# Mutating an antibody Fv against a Pseudomonas japonica DUF4926 protein

The target was a DUF4926 domain-containing protein from Pseudomonas japonica.

Target sequence: MFKEYDVVVAVNSLSDQVFPGCTGVVLLCLDSDHYEVEFVDGDGESLEVLTVSEAALELKEDSGQS

Starting Fv, with each chain numbered sequentially: VH: EVQLVESGAEVKKPGSSVKVSCKASGGIDFHHTFSWVRQAPGQGLEWMGGIILIIGMENYAQKFQGRVTITADRSTSTVYMELSGLRSEDTAVYYCARHEIIRGEPSKTLWGRGTLVTVSS VL: QSVLTQPPSASGTPGQRVTISCSGSSSNIGRYGVYWYQQLPGTAPKLLIYRNNNRQSGVPDRFSGSKSGTSASLAISGLRSEDEADYYCATSDGSSGTKVFGGGTKLTVL

Predicted complex (target, then binder):
């Protein structure tokens, strides 16, 4: 279960620009299984904001708190 | 107005290191990312690497892997780029740039004025 | 050497439309958004176009960007003498998403 501002990694292809290994930041926890995530490129520029299920994500870094 | 203030020009010998600073006058927030881009005289732009504060990650161009280190000091609002093993082809203007993460929208990008590093024997 | 190929120069006369191409591959332009930068002599680069076809705030609408397959294009209509500058395309590359710049195009306004 992810928290706001957790750093996550896509484990599946989620769009034309978001592939496995793409890093994102959790912006909003929508429900127990769905999150709004902003994915970024290697320079930190926003690629997309997507609604993603927990199963498509892996925790990279715990935010600790908000 | 927020500005990126880079350290002054430097002249270095081959084999030495240089550490260029980039201070953000308005401070550094975890929403900021910083990148370093260099330009040799008469040449094009070359991305060296960046630091993504919200992710806690540094990313480097393969050409510079092992020679470049980018760090941030949030207490002094300063980002550093250190390049080791200097050669004459490293003579260039070194720019820092700051980006902001915005929910699906681009952030305003700021650029420093550039720091000339000259490597001569 | 850049993985993004631009013509080294381009030219036009005032009032004309000029295009600058940027050729890449499926690992960069075919996968990621393309950015365009303008660099006036003696100055830092300035972002013109982000994510293929979006103009940055303050950029005149005579600048436009487009992308098709693994190629991108910057178009400048109503060419003016102050448009004389170097122009760079940039995008992410590979699975790591590292940035690459094109080699640059020197635009001369005749």
């Amino acid at each position: 279960m992810f928290k706001e501002y957790d750093v996550v990694v896509a484990v599946n292809s989620l769009s034309d620009q978001v592939f496995p290994g793409c890093t994102g930041v959790v912006l909003l926890c929508l429900d127990s299984d769905h999150y709004e995530v902003e994915f970024v490129d290697g320079d930190g520029e926003s690629l997309e904001v997507l609604t993603v299920s927990e199963a498509a994500l892996e925790l990279k870094e715990d935010s600790g708190q908000s | 107005e927020v500005q990126l203030v880079e350290s002054g020009a430097e002249v270095k010998k081959p084999g030495s290191s240089v550490k260029v600073s980039c201070k953000a006058s308005g401070g550094i927030d975890f929403h900021h990312t910083f990148s370093w881009v260099r330009q040799a005289p008469g040449q094009g732009l070359e991305w060296m690497g960046g630091i993504i504060l919200i992710i806690g990650m540094e990313n480097y161009a393969q050409k510079f892997q092992g020679r470049v280190t980018i760090t941030a000091d949030r207490s002094t609002s300063t980002v550093y780029m250190e390049l080791s093993g200097l050669r004459s082809e490293d003579t260039a203007v070194y720019y820092c740039a700051r980006h902001e993460i915005i929910r699906g929208e681009p952030s305003k990008t700021l650029w420093g004025r550039g720091t000339l590093v000259t490597v001569s024997s | 050497q850049s993985v993004l190929t631009q013509p080294p120069s381009a030219s036009g006369t005032p009032g004309q439309r000029v295009t600058i191409s940027c050729s890449g591959s499926s690992s960069n332009i075919g996968r990621y958004g393309v950015y365009w930068y303008q660099q006036l002599p003696g100055t830092a680069p300035k972002l013109l176009i982000y994510r293929n076809n979006n103009r940055q705030s303050g950029v005149p609408d005579r600048f436009s960007g487009s992308k098709s397959g693994t190629s991108a294009s910057l178009a400048i209509s109503g060419l003016r003498s102050e448009d004389e500058a170097d122009y760079y395309c940039a995008t992410s590359d590979g699975s790591s998403g590292t940035k690459v710049f094109g080699g640059g195009t020197k635009l001369t306004v005749l």

All structures and outcomes here were computed, not measured, with each effect judged by comparing predicted interfaces.

## Step 1. Heavy S35Y and light G97R

Heavy S35Y with light G97R scored level with the starting design. Heavy position 35 only grazed target D43, as either serine or tyrosine. In CDR-L3, light G97 had made a backbone-to-backbone hydrogen bond with target G42, which the arginine lost, while light Y32 gained packing on target Q17. The starting Fv remained the working design.

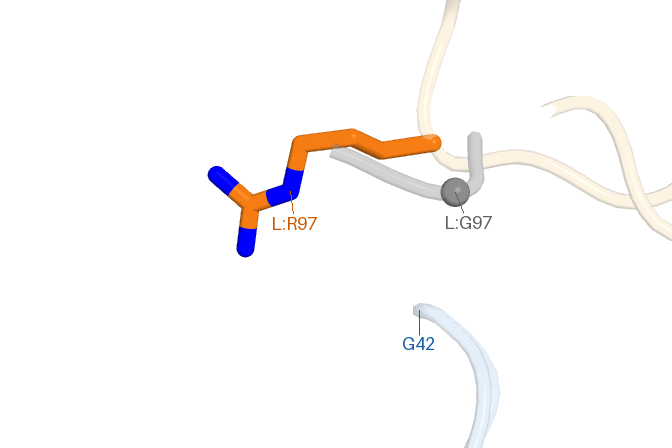
Light G97R beside target G42, with the old side chain gray, the new one orange and target residues blue. Throughout, dashed lines are the polar contacts of just the one model drawn; the text follows the consensus of the predictions, so the two can differ.

## Step 2. Heavy S35A/R103K/T109F

Heavy S35A/R103K/T109F came out behind in the prediction. In CDR-H3, heavy R103 had packed on target L27 and formed a salt bridge with target E36, whereas heavy S35 and T109 were marginal contacts. Lysine keeps the charge but has less reach than arginine. The mutant could not be placed reliably on the target, however, so the cause stayed open.

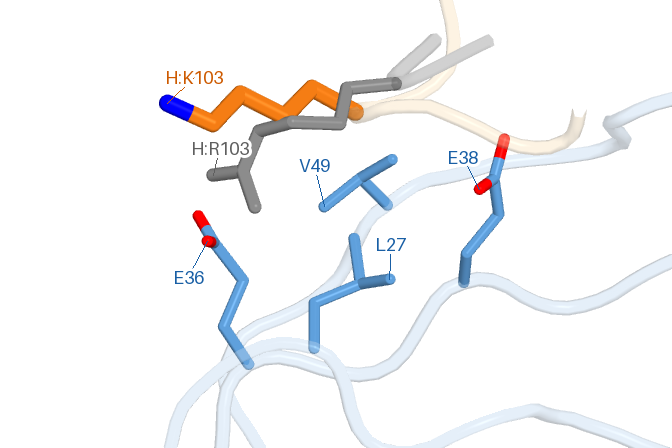
Heavy R103K with target L27, E36, E38 and V49.

## Step 3. Heavy I102V and light G33E

The pairing of heavy I102V and light G33E scored below the working design. Heavy I102 had only skimmed target E38 and S46, and light G33 had just reached target Q17. The mutant's placement was uncertain, and these faint contacts did not explain the drop, although an added carboxylate might be unwelcome near such an acidic target.

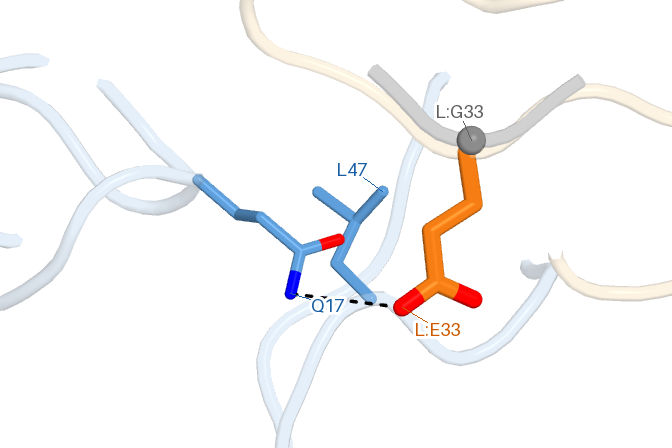
Light G33E near target Q17 and L47.

## Step 4. Heavy S35T and light R31H/Y35R

Heavy S35T plus light R31H/Y35R scored about even with the working design and was not kept. In CDR-L1, light R31 had packed on target F19, and light Y35 had brushed target E45 and S46. Heavy S35 had lain at the edge of target D43. With no dependable model of the new complex, the tie was weak evidence that these changes were tolerated.

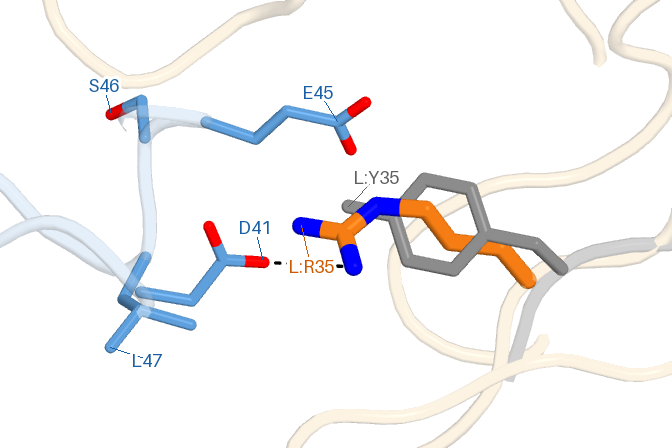
Light Y35R with target D41, E45, S46 and L47.

## Step 5. Heavy N59Q/H99F and light G33A

The prediction put heavy N59Q/H99F with light G33A behind the working design. Heavy N59 had hydrogen-bonded to the backbone of target G42, and heavy H99 to target E45. Glutamine lengthens the first side chain, and phenylalanine cannot donate the second bond. Either could have hurt, as could adding a methyl at light position 33, but the predicted arrangement was too uncertain to tell.

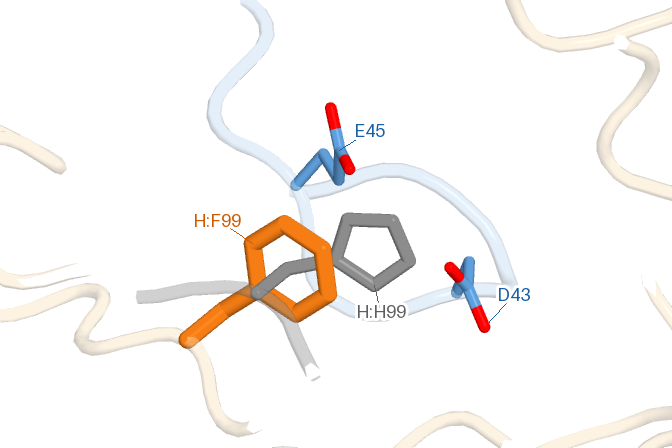
Heavy H99F beside target D43 and E45.

## Step 6. Heavy I52L/I54V/T109P

Heavy I52L/I54V/T109P also scored below the working design. In CDR-H2, heavy I52 had rested on target D43 and G44, and heavy I54 on target V25. The two replacements kept the hydrophobic character but changed branching or size, while proline could have constrained CDR-H3, where heavy T109 had grazed target E45. No trustworthy pose emerged to separate these possibilities.

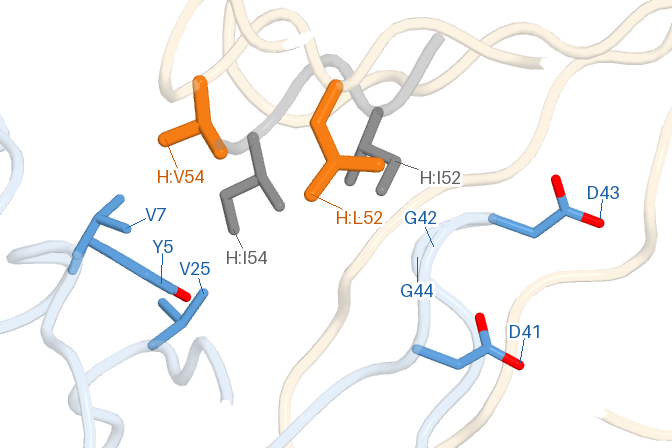
Heavy I52L/I54V with target Y5, V7, V25 and D41 through G44.

## Step 7. Heavy I102L and light G97L

Heavy I102L together with light G97L scored far above the working design and replaced it. Where heavy I102 had made only glancing contacts, the leucine packed on target Y5, V25 and L27, and its backbone hydrogen-bonded to target E38. Light L97 preserved the backbone bond to target G42 and added packing on target F19, D41 and L47. Nearby, light S95 met target F19, and light R31 bonded to the backbone of target D16.

Each leucine appeared to cover a separate hydrophobic patch, probably one that the earlier valine at heavy 102 or arginine at light 97 suited less well. Because they arrived together, neither could be credited alone.

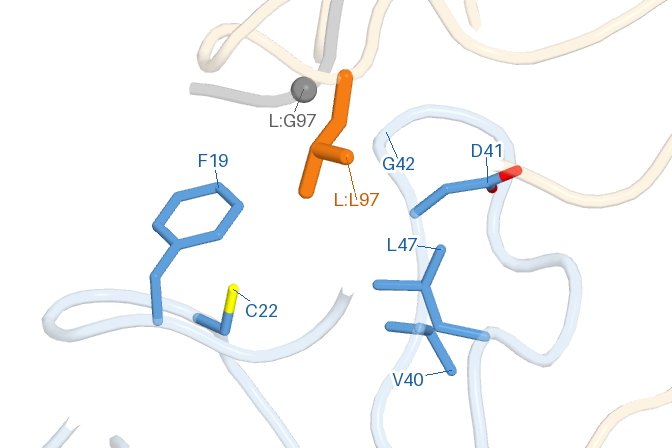
Light G97L among target F19, C22, V40, D41, G42 and L47.

## Step 8. Heavy R103F/P106Y and light R31H

Heavy R103F/P106Y with light R31H came out far behind the new working design. By now heavy R103 only brushed target E38, and heavy P106 had no consistent contact. Light R31 had more to lose, with its bond to the target D16 backbone and its packing on target F19. Those contacts, the shape of CDR-H3 or the loss of two positive charges might have mattered, but the complex was not modelled with confidence.

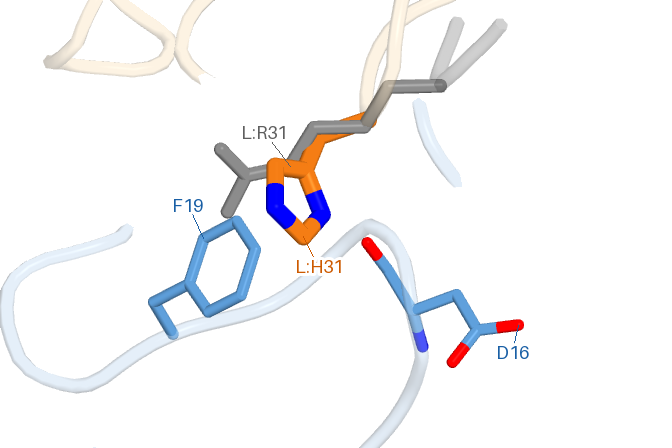
Light R31H next to target D16 and F19.

## Step 9. Light Y32S/S92L

Light Y32S/S92L scored far below the working design. Light Y32 had packed against target Q17 and L47, and light S92 had hydrogen-bonded to target D41. One mutation removed a broad ring, and the other put a hydrocarbon where a hydroxyl had faced a carboxylate. Both were plausible costs, though the mutant had no reliable pose to confirm them.

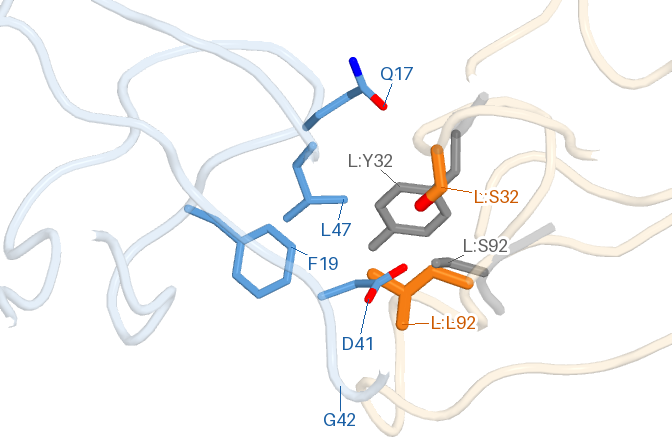
Light Y32S/S92L with target Q17, F19, D41, G42 and L47.

## Step 10. Heavy G104R and light G33D

With heavy G104R and light G33D, the design fell far behind in the prediction. Heavy G104 had grazed target E38, but the arginine found no steady partner. Light D33 only skimmed target Q17 and L47. Some contacts formed elsewhere, yet heavy I52 lost its packing on target D43, heavy N59 its packing on target G42, and light R31 its bond to target D16. The interface seemed to have shifted well beyond the mutated sites.

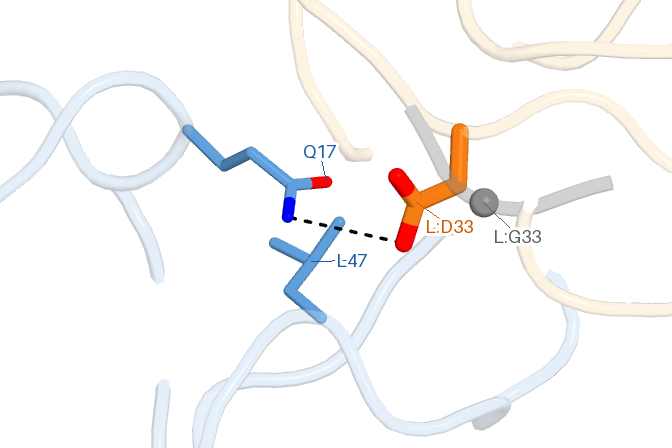
Light G33D near target Q17 and L47.

## Step 11. Heavy T33A/M57E and light Y32F

Heavy T33A/M57E with light Y32F came out ahead in the prediction and became the working design. Heavy M57 had scarcely reached target K60, whereas the glutamate formed a salt bridge with it. Light F32 retained the packing on target Q17 and L47 and added F19, suggesting that the ring mattered more than the hydroxyl. Heavy position 33 stayed peripheral. The gain, which could not be assigned to one mutation, came despite a few losses, including the bond from heavy N59 to target G42.

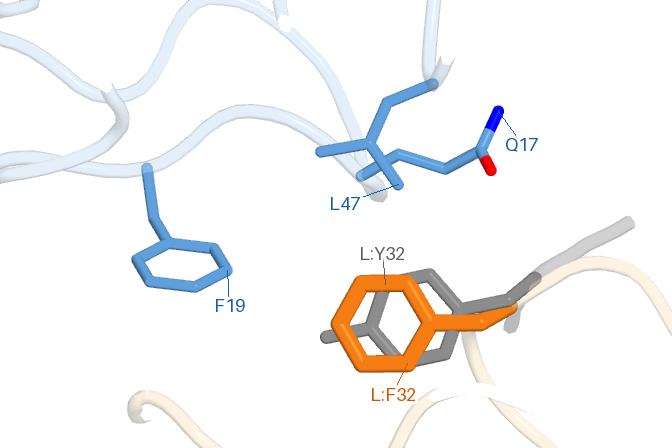
Light Y32F with target Q17, F19 and L47.

## Step 12. Heavy F30Y/E57Y and light R31Y

Combining heavy F30Y/E57Y with light R31Y scored far below the working design. Heavy Y30 gained packing on target Y5, but heavy Y57 gave up the salt bridge with target K60. Light Y31 still lay against target F19, without the bond to the target D16 backbone. Heavy L102 also lost contact with target Y5. These losses apparently outweighed the additions, which included new hydrogen bonds from heavy S107 to target E45.

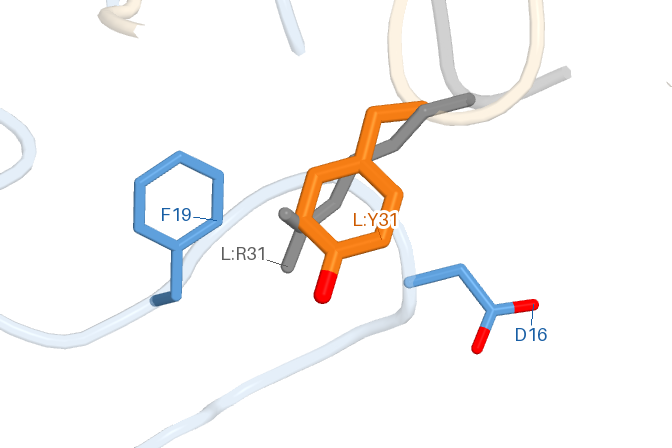
Light R31Y beside target D16 and F19.

## Step 13. Heavy H31F/I55V and light S92T

Heavy H31F/I55V plus light S92T came out behind the working design. Heavy F31 packed on target Y5, where the histidine had made no steady contact. Heavy V55 still touched target V7 and T23, and light T92 kept the bond to target D41 while also packing on it. The likelier cost lay nearby in CDR-L3, where light L97 lost target D41 and L47, and light S95 lost target F19.

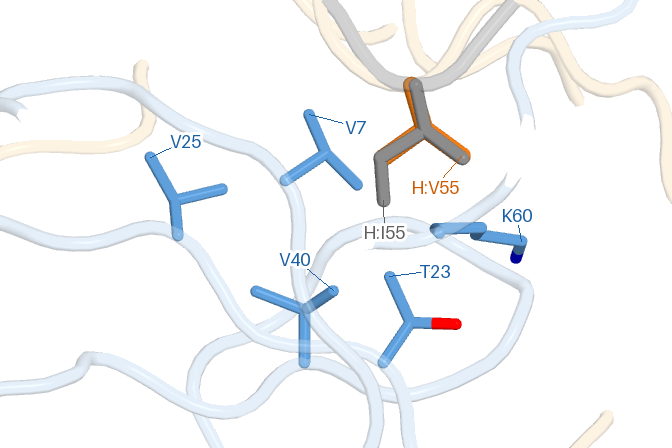
Heavy I55V with target V7, T23, V25, V40 and K60.

## Step 14. Heavy H31F/H99K/I101V

Heavy H31F/H99K/I101V scored above the working design, and all three mutations were carried forward. Heavy F31 again packed on target Y5, and heavy V101 rested on target G44 as the isoleucine had. Heavy H99 had hydrogen-bonded to target E45, but the lysine formed salt bridges with both target D43 and E45 and bonded to the D43 backbone.

Unlike histidine, which is mostly neutral, or the phenylalanine tried earlier, lysine offers a full positive charge to this acidic loop. That was a plausible source of the gain, although it was never tested alone.

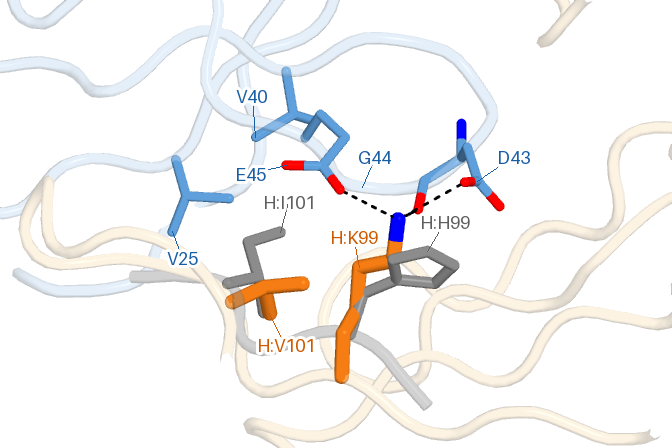
Heavy H99K/I101V with target V25, V40, D43, G44 and E45.

## Step 15. Heavy I52N and light K99R

The prediction placed heavy I52N with light K99R far behind the working design. Heavy I52 had packed along target G42, D43 and G44, while the smaller, polar asparagine only grazed target V40 and G44. Light R99 kept the lysine's salt bridge with target D43 and added one with D41. That evidently did not make up for the lost packing, which extended to light L97 on target F19 and D41.

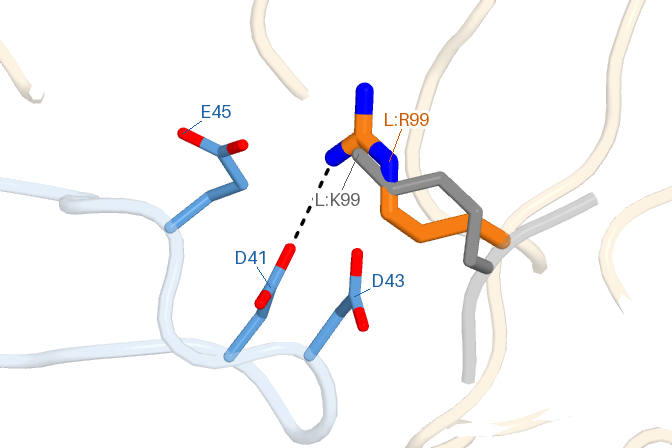
Light K99R facing target D41, D43 and E45.

## Step 16. Heavy G56R and light K99R

Heavy G56R with light K99R scored on a par with the working design, which was retained. Heavy G56 had made no steady contact, and the arginine merely brushed target D62 and S63. Light R99 again bridged target D41 and D43, with no evident benefit. Its apparent tolerance here pointed to heavy I52N as the likelier cause of the previous drop.

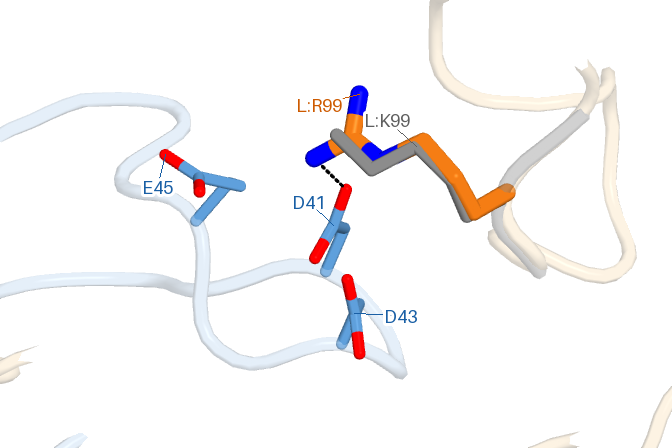
Light K99R with target D41, D43 and E45.

## Step 17. Heavy I55V/G104R and light S92T

Heavy I55V/G104R with light S92T came out neither ahead nor behind and was not adopted. Heavy V55 kept target T23 but lost V7 and V25. Heavy R104 gave up the glycine's backbone bond to target E38 and only skimmed target V49. Light T92 held its bond to target D41, while light L97 again lost target D41 and L47. The contacts did not explain why these losses cost so little. The tie did suggest that heavy G104R alone might not account for the drop in step 10.

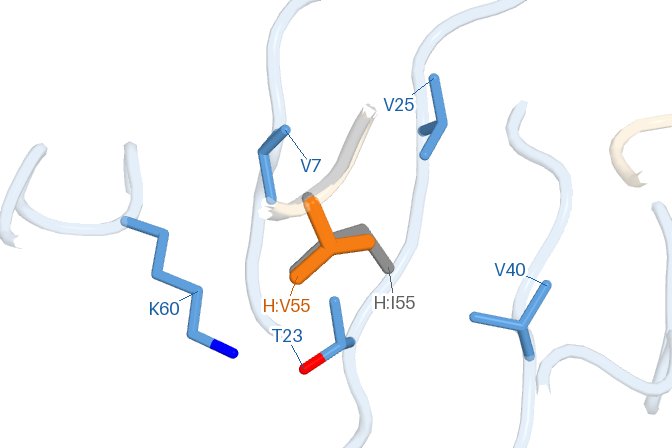
Heavy I55V alongside target V7, T23, V25, V40 and K60.

## The resulting design

The best design was the one from step 14, carrying heavy H31F/T33A/M57E/H99K/I101V/I102L and light Y32F/G97L. It scored far above the start, and its interface was predicted with confidence.

Final sequence: VH: EVQLVESGAEVKKPGSSVKVSCKASGGIDFFHAFSWVRQAPGQGLEWMGGIILIIGEENYAQKFQGRVTITADRSTSTVYMELSGLRSEDTAVYYCARKEVLRGEPSKTLWGRGTLVTVSS VL: QSVLTQPPSASGTPGQRVTISCSGSSSNIGRFGVYWYQQLPGTAPKLLIYRNNNRQSGVPDRFSGSKSGTSASLAISGLRSEDEADYYCATSDGSSLTKVFGGGTKLTVL

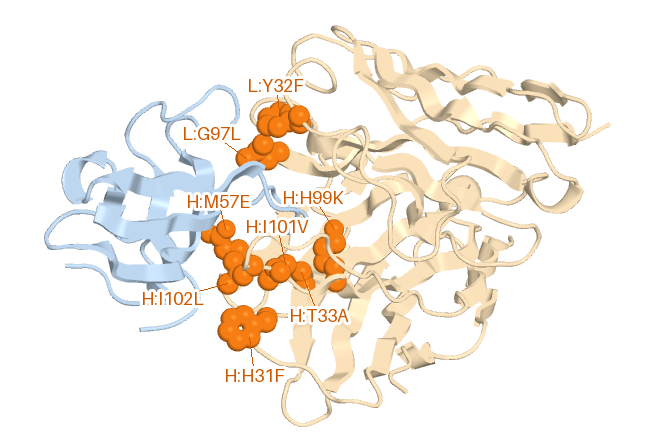
The whole final complex, with the target pale blue, the binder pale orange and side chains that differ from the start as orange spheres.

## What the predictions favored against this target

The predictions favored hydrophobic cover on two patches. Target Y5, V7, V25 and L27 were covered by leucine at heavy 102, isoleucines at heavy 54 and 55, and phenylalanine at heavy 31. Target F19 and L47 took leucine at light 97, supported by an aromatic ring at light 32.

The acidic target loop from D41 to E45 called for positive charges and hydrogen-bond donors: lysine at heavy 99, lysine or arginine at light 99, a small hydroxyl side chain at light 92, and heavy W47 and N59. Isoleucine at heavy 52 supplied packing along that loop. At the edges, glutamate at heavy 57 paired with target K60, and arginine at light 31 reached the target D16 backbone.

Designs fared worse when they made heavy 52 polar, removed the ring at light 32 along with the hydroxyl at light 92, or replaced glycine at light 33. Extra aromatic contacts or salt bridges did not rescue designs that lost established contacts. Since every step changed several residues, these preferences were inferences from combinations, and actual binding remained untested.